Designing a minibinder against an SseB N-terminal domain protein

The target is the SseB protein N-terminal domain-containing protein from Desulfuromonadia.

Target sequence: MTELDQALVPLRQSPRDHKSQANYFDLFLNSTFFVPILHVEHVTGADAEVAAEDVLPLILEVDGNDYMLLFDNKERLHAWAKAEVESVEVPGYVLAATTQPPLHWALNVGTEYTKQFIPEEIAWLKDSVEQCNAEAAGETEERIQ

Starting binder: QKYAKILLKKAKEKGIVASTEKSDNEAFKKAIDAMKNGEGPPAGIKILPPEKYSDLLLAIRYYANQ

Computed backbone of the complex, before any changes:
Amino acid sequence: MTELDQALVPLRQSPRDHKSQANYFDLFLNSTFFVPILHVEHVTGADAEVAAEDVLPLILEVDGNDYMLLFDNKERLHAWAKAEVESVEVPGYVLAATTQPPLHWALNVGTEYTKQFIPEEIAWLKDSVEQCNAEAAGETEERIQ
Amino acid sequence: QKYAKILLKKAKEKGIVASTEKSDNEAFKKAIDAMKNGEGPPAGIKILPPEKYSDLLLAIRYYANQ
Repeated sequence: MTELDQALVPLRQSPRDHKSQANYFDLFLNSTFFVPILHVEHVTGADAEVAAEDVLPLILEVDGNDYMLLFDNKERLHAWAKAEVESVEVPGYVLAATTQPPLHWALNVGTEYTKQFIPEEIAWLKDSVEQCNAEAAGETEERIQ
Repeated sequence: QKYAKILLKKAKEKGIVASTEKSDNEAFKKAIDAMKNGEGPPAGIKILPPEKYSDLLLAIRYYANQ
């Protein structure tokens, strides 16, 4: 049971509780996640770009929504996939800063501590990361002056 | 850098309700099983449009090459 799993318990009990929300999402943003990936070999025919290789995140369409899968660890990923699957470890704050709507996330599918992130939540996290970065930049400017 | 203070402030301002539904869904399992069986892209696997998700794809590639 991870710290993020522990933070999910009170969030599930009281989904509107602001402190439980802030605690869960703060842990998410400060953690790293394994994102399953697919390799799409780029072959340009006569060109010599043999080392050029597109890496794409695994995106699943479920019930009309697109989900990028996230896992806390490779054990959870492989247990769900029932195979070894290639993955990339990415910080939560990077995922939040770069994910545009309408993409969803599905975290830790196949475990008791799974959570879907809807586009509204992801946008809220993105705005929070941006605001945090802006406040840090503002403090640096004040100190320089 | 902790985000807790900003997240609490924004939660109070917007009143967001966190999504808490379990997603242990047979559709997710079916989609990944089809991929493992060497079938072509099943109806559930999708390629993101690069023009909309370029930042995400660049980040994934950056961390893949660390």

Every structure and outcome here comes from computational prediction, and none from an assay.

The binder's Ile6, in helix 1, lies against target Ser128, Gln131 and Cys132. Its loop residue Leu48 touches target Ile59 and Leu103, and its Leu56, in helix 4, touches target Met68 and Thr98. With Ile6Met/Leu48Asp/Leu56His, is the binder predicted to become less sticky?

Yes, less sticky in the model, so the start remains the running best. Met6 and His56 still reach the target, but Asp48 gives up nonpolar packing and sits near target Asp66. Repulsion between these acids may contribute.

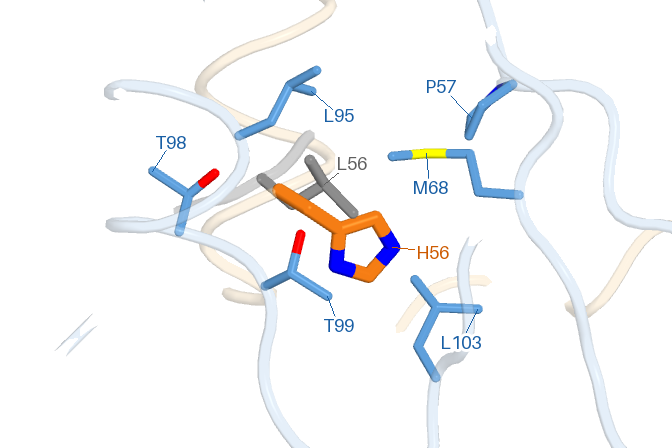
Leu56His beside target Met68, Thr98 and Leu103, with the old side chain gray, the new one orange and target residues blue. In every panel, a dashed line is a polar contact in that particular model; the description keeps to bonds found in a majority of the models.

In helix 1, the binder's Tyr3 nestles among target Leu29, Asn30, Tyr93, Val129 and Cys132, and its Lys12 touches target His18. Its loop residue Gly44 pairs backbones with target Glu61. Does Tyr3Gln/Lys12Tyr/Gly44Ile make a weaker predicted binder?

Yes, it is predicted to be weaker and is dropped. Tyr12 and Ile44 keep their partners, while Gln3 finds no lasting contact. The missing aromatic ring is a likely cause, though it is not tested alone.

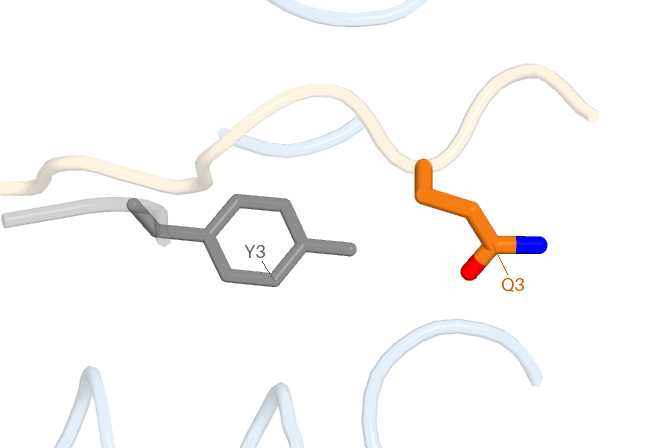
Tyr3Gln, with the previous binder laid onto the new pose.

Along helix 4, binder Asp55 touches target Thr98 and binder Leu57 touches target Pro57. This round also revisits binder Ile6, beside target Gln131. Does the Ile6Thr/Asp55Tyr/Leu57Val variant gain or lose predicted affinity?

Neither: computed affinity is about the same, and the running best stands. Thr6 hydrogen-bonds to target Glu135, Tyr55 adds target Gln100, and Val57 shifts to target Leu56. These positions seem tolerant, unless their effects cancel.

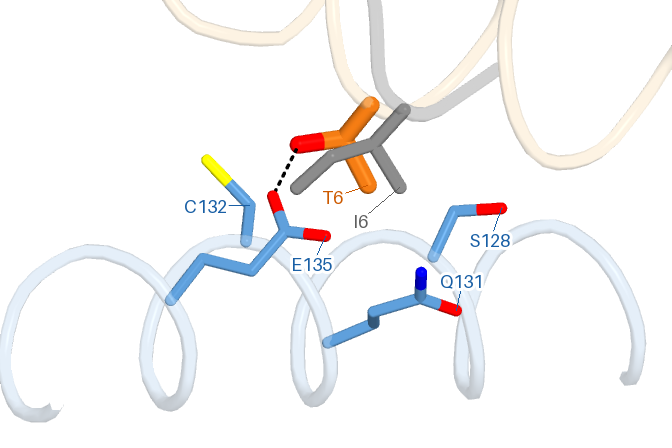
Ile6Thr with target Ser128, Gln131, Cys132 and Glu135.

The binder's loop residue Ile16 rests on target Glu121 and Trp124. In helix 4, its Tyr53 bonds to the backbone of target Gln100 and Leu103, and its Arg61 to that of target Glu53. Can Ile16Arg/Tyr53Arg/Arg61Phe be regarded as beneficial for modelled engagement?

No, it is predicted to be highly detrimental and is discarded. The new arginine at binder position 16 approaches the target's own Arg16, Arg53 holds no stable contact, and Phe61 only grazes the surface. Repulsion and lost hydrogen bonds probably compound each other.

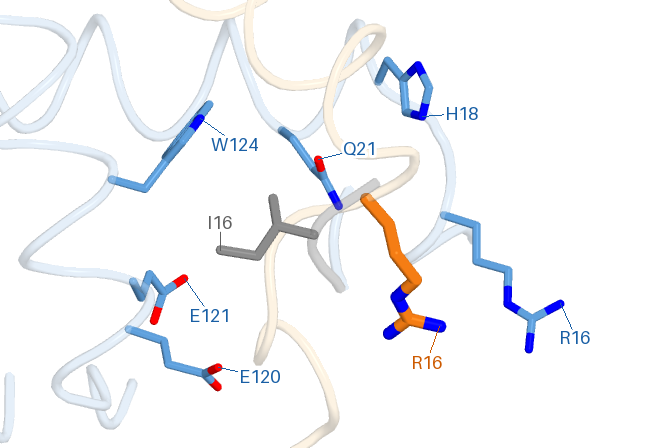
Ile16Arg with target Arg16, Gln21, Glu121 and Trp124.

The binder's Gln1 hardly reaches the target, whereas its Leu7, in helix 1, fits against target Ala22, Phe25, Asp26 and Trp124. Its Thr20, in helix 2, meets target Leu11, Arg12 and Pro15. What is the net predicted effect of Gln1Trp/Leu7Phe/Thr20Trp?

A net loss in predicted binding, so nothing is kept. Phe7 reaches further, to target Leu29 and Leu125, but binder Ala18 loses its backbone bond to target Pro15. The larger rings may displace their neighbours, so extra contacts at one position need not help overall.

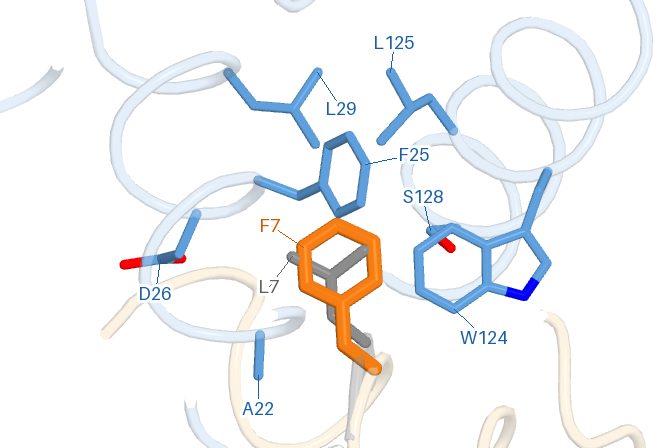
Leu7Phe among target Phe25, Leu29, Trp124 and Leu125.

The binder's Lys10, in helix 1, lies along target Trp124, Asp127 and Ser128, while its Gln1 is peripheral. Does Gln1Arg/Lys10Arg represent an improvement in predicted binding?

No, predicted binding is about level, and the running best stays. Arg10 adds hydrogen bonds to target Ser128 and the Trp124 backbone, and Arg1 remains marginal. The new bonds may merely replace bonds to water.

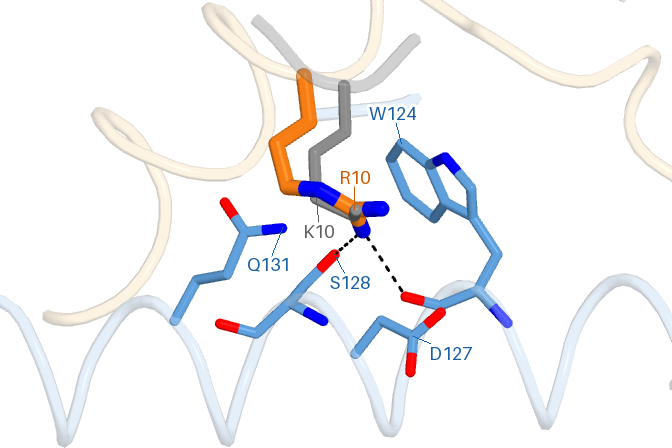
Lys10Arg with target Trp124, Asp127, Ser128 and Gln131.

Binder Lys12 leans on target His18, and binder Leu57 on target Pro57. With Lys12Arg/Leu57Phe, does the modelled binder become less sticky?

No, it is predicted to be about equally sticky, and the pair is not adopted. Both contacts survive, and Phe57 also reaches target Leu56. Preserving charge at one site and nonpolar character at the other probably explains the tolerance.

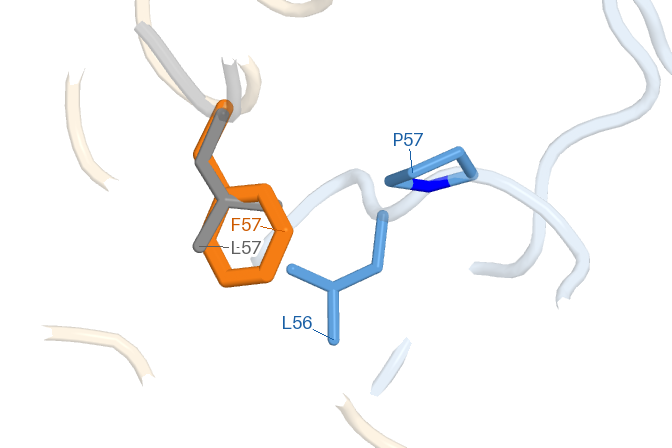
Leu57Phe beside target Leu56 and Pro57.

In helix 2, binder Ala18 touches target Leu11 and shares a backbone bond with target Pro15. Binder Gln1 brushes target Asn30 and Cys132. Is Gln1Ile/Ala18Gly expected to make a weaker binder?

Yes, it is computed to be weaker and is set aside. Ile1 gains a backbone bond to target Asp26, but Gly18 loses both of alanine's interactions. Glycine's flexibility may loosen the helix here.

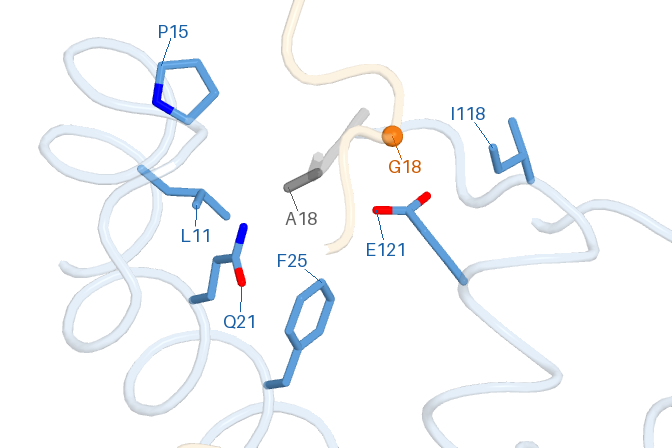
Ala18Gly with target Leu11, Pro15, Ile118 and Glu121.

Further along helix 2, binder Ser19 touches target Ile118 and bonds to target Lys115, Gln116 and Glu121. Binder Thr20 meets target Leu11, Arg12 and Pro15, while binder Met35, in helix 3, has no regular partner. Does Ser19Ala/Thr20Val/Met35Trp gain or lose computed affinity?

It gains predicted affinity and becomes the running best. Ala19 gives up only the bond to target Gln116, Val20 keeps threonine's partners, and Trp35 still has none. Replacing a hydroxyl with a methyl may suit nonpolar target Leu11 and Pro15, but no substitution can be credited alone.

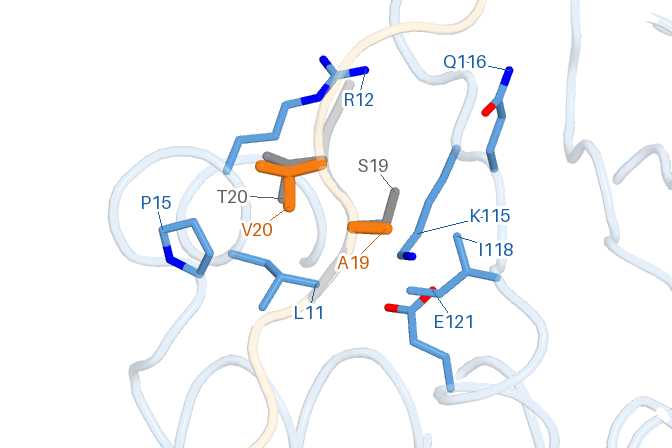
Ser19Ala/Thr20Val with target Leu11, Pro15, Gln116 and Ile118.

The binder's Leu8 and Ala11, in helix 1, both touch target His18, with the alanine also meeting target Trp124. Its loop residue Asp24 skims target Gln116. Can Leu8Lys/Ala11Gly/Asp24Leu be regarded as beneficial for predicted engagement?

No, it is detrimental in the model and is rejected. Leu24 finds target Tyr67, but Lys8 moves to target Ala22 and Gly11 offers only a backbone bond to target His18. Reduced packing around that histidine plausibly outweighs the gain.

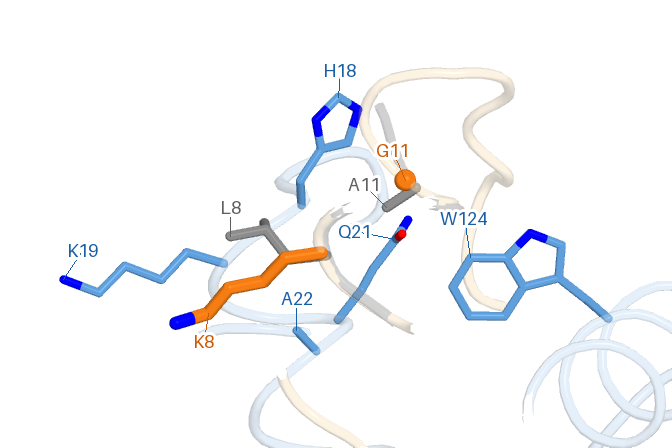
Leu8Lys/Ala11Gly with target His18, Ala22 and Trp124.

The binder's Phe28, in helix 3, sits among target Val62, Tyr67, Leu69, Ala106 and Val109. Its Lys10 still lines target Trp124, and its Asp24 is scarcely engaged. What is the net effect of Lys10Arg/Asp24Glu/Phe28Leu on modelled binding?

Essentially no net effect is predicted, so the running best holds. Arg10 again adds hydrogen bonds, Glu24 has no firm contact, and Leu28 keeps target Val62 and Tyr67. An aromatic ring appears dispensable at position 28.

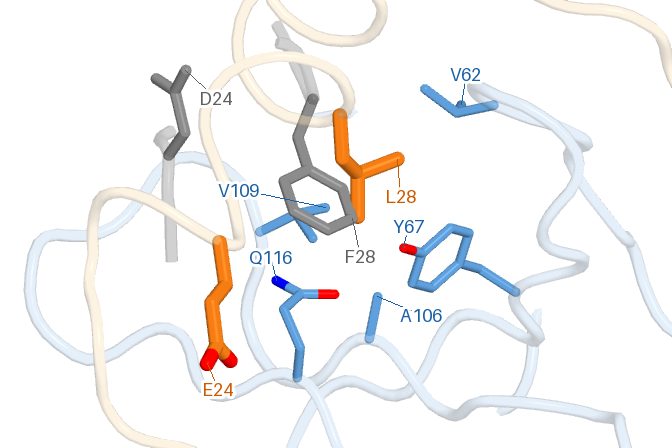
Asp24Glu/Phe28Leu with target Val62, Tyr67 and Gln116, the previous binder overlaid on the new pose.

Binder Val20 rests on target Leu11, Arg12 and Pro15. The binder's loop residue Asn25 now hydrogen-bonds to target Trp80 and Gly110, and its Arg61 to target Val55. Does Val20Tyr/Asn25Tyr/Arg61Asp represent an improvement in computed binding?

No, it is a predicted regression and is not kept. Tyr20 reaches target Lys115, but Tyr25 and Asp61 lose the hydrogen bonds. As with tryptophan at position 20, binder Ala18 loses its bond to target Pro15, suggesting that large rings crowd this site.

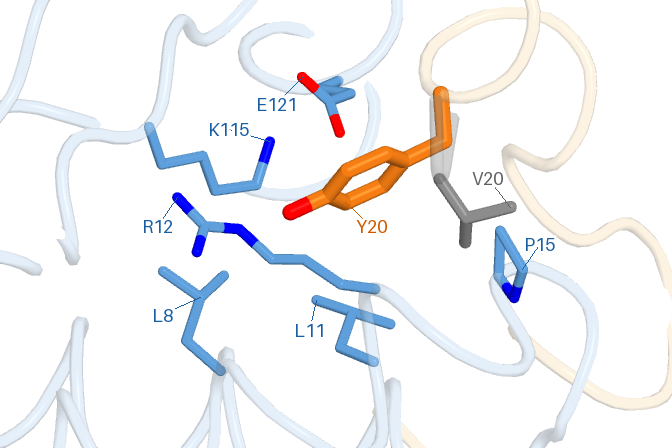
Val20Tyr with target Leu11, Pro15 and Lys115, the previous binder overlaid on the new pose.

Binder Val17, in helix 2, touches target Arg16, and binder Lys36, in helix 3, bonds to the backbone of target Ala81. With Val17Gly/Lys36Leu, is the binder expected to become less sticky?

No, it is predicted to be stickier and becomes the running best. Both new residues make only glancing contact, which does not explain the gain. A shift in fit may contribute, since binder Ala11 and Ile16 now press against target Gln21, and binder Val20 against target Phe25.

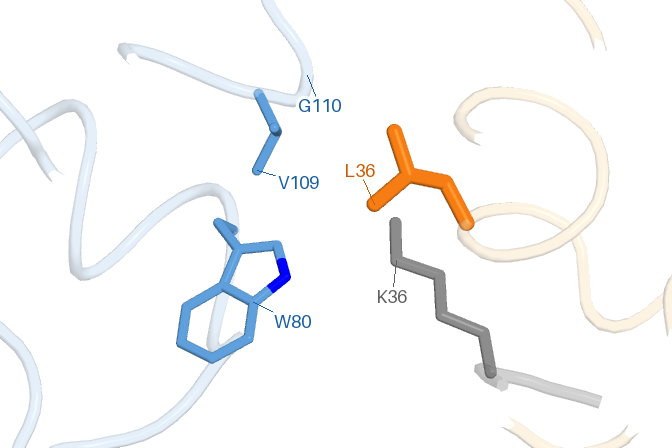
Lys36Leu with target Trp80, Val109 and Gly110, the previous binder overlaid on the new pose.

Near the binder's N-terminus, Lys2 touches target Cys132. Binder Ala18 now just brushes target Arg16, and binder Phe28 meets target Tyr67, Thr114 and Gln116. Does Lys2Arg/Ala18Lys/Phe28Leu make a weaker predicted binder?

No, a stronger one in the model, and all three are carried forward. Arg2 is marginal, Lys18 lies against target Arg16 despite their like charges, and Leu28 picks up target Val62. Binder Asn25 gains bonds to target Tyr67 and Gln116, so its loop may be better seated. Phe28Leu also appears in an earlier neutral round, leaving the credit uncertain.

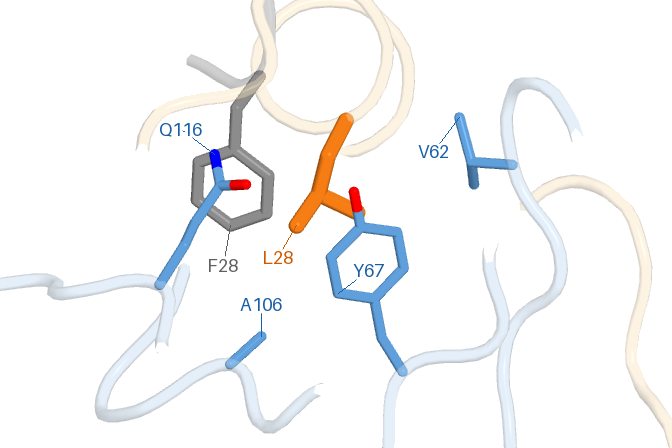
Phe28Leu with target Val62, Tyr67 and Gln116, the previous binder overlaid on the new pose.

Binder Ala11 now tucks against target His18 and Gln21, with a backbone bond to the histidine, while binder Arg2 sits at the fringe. Does Arg2Lys/Ala11Glu gain or lose predicted affinity?

It loses a great deal of predicted affinity and is discarded. Glu11 touches target His18, Gln21 and Trp124, but the backbone bond disappears, as does that between binder Ile16 and target Gln21. Since Lys2 restores an earlier residue and stays peripheral, the likelier cause is a larger, charged group in alanine's snug space.

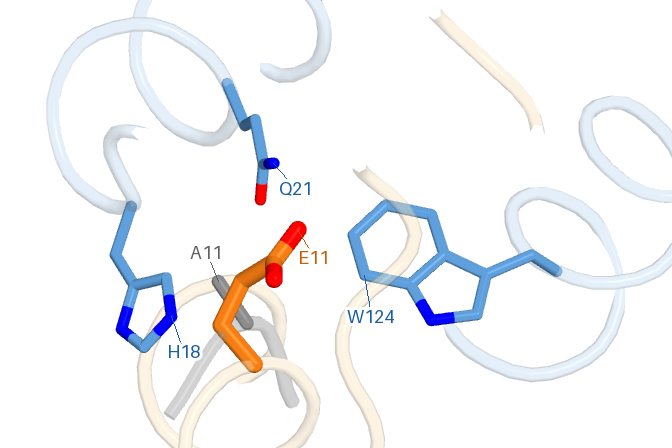
Ala11Glu with target His18, Gln21 and Trp124.

Binder Lys10 forms a salt bridge with target Asp127, and binder Asn25 bonds to target Asp63, Tyr67 and Gln116. In helix 3, binder Ile32 touches target Trp80 and Val109. Can Lys10Arg/Asn25Ser/Ile32Val be regarded as beneficial for computed engagement?

No, it is predicted to be detrimental, and the running best stands. Arg10 trades the salt bridge for hydrogen bonds, Ser25 disengages, and Val32 shifts to target Gln116. Lys10Arg appears in neutral rounds, so the two shortened side chains are the likelier causes.

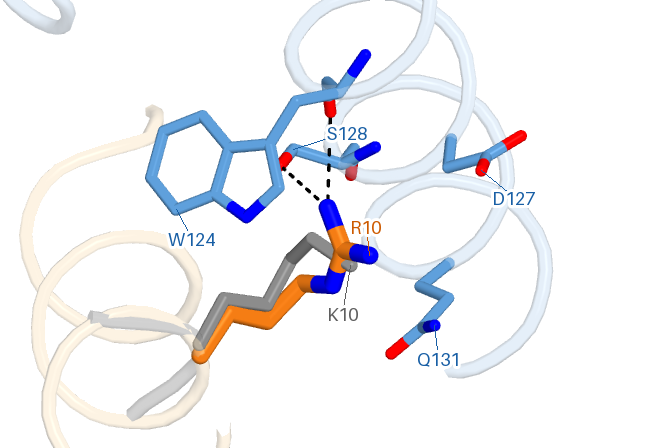
Lys10Arg beside target Trp124, Asp127 and Ser128.

The binder's Lys22, in helix 2, grazes target Ile118 and Glu120. Its Gly44 pairs with target Glu61, and its Leu57 covers target Pro57. What is the net predicted effect of Lys22Glu/Gly44Lys/Leu57Ala?

A net loss in modelled binding, so the variant is dropped. Glu22 stays peripheral and Lys44 retains the backbone bond, but Ala57 no longer reaches target Pro57. Alanine may be too small where valine and phenylalanine are tolerated, although losing Gly44 could also matter.

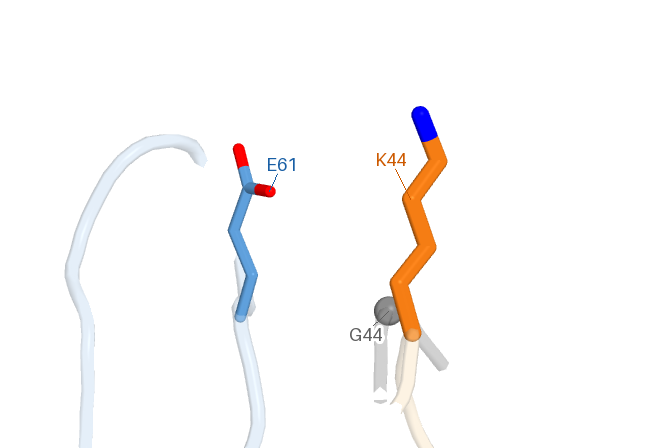
Gly44Lys beside target Glu61.

The best design overall carries Lys2Arg/Val17Gly/Ala18Lys/Ser19Ala/Thr20Val/Phe28Leu/Met35Trp/Lys36Leu. It is predicted to bind far better than the start, with a confidently modelled interface.

Final binder: QRYAKILLKKAKEKGIGKAVEKSDNEALKKAIDAWLNGEGPPAGIKILPPEKYSDLLLAIRYYANQ

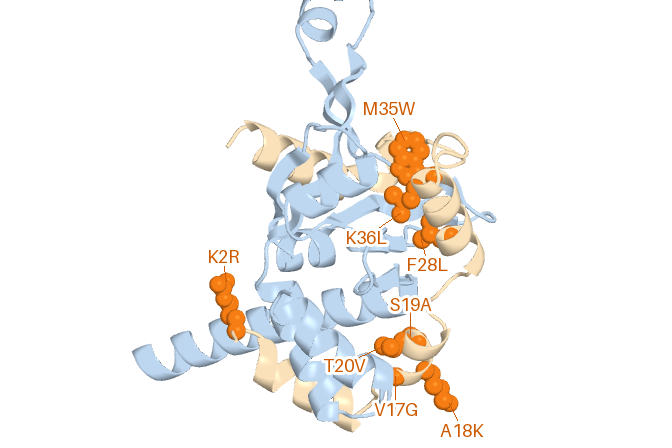
The final complex, with the target pale blue, the binder pale orange and side chains that differ from the start as orange spheres.

Around binder helix 1, the predictions favor aromatic Tyr3, nonpolar Leu7, Leu8 and Ile16, a long basic residue at position 10, and small Ala11. Together these cover the target helices bearing His18, Phe25 and Trp124. In helix 2 they favor compact Ala19 and Val20, facing target Ile118, Leu11 and Pro15.

Further along the binder, they favor Asn25 for hydrogen bonding, leucine or phenylalanine at position 28 against target Tyr67, and hydrophobic Ile32, Trp35 and Leu36 around target Trp80. Binder Gly44 and Lys46 pair with a target strand, while binder Leu48, Tyr53, Leu56 and Leu57 supply packing and binder Arg61 forms a salt bridge with target Asp54.

The predictions disfavor large rings at binder position 20, glycine or glutamate at 11, arginine at 16 or 53, aspartate at 48, and trimming the side chains at 25, 32 or 57. Because every round combines substitutions, each of these single-position preferences remains an inference.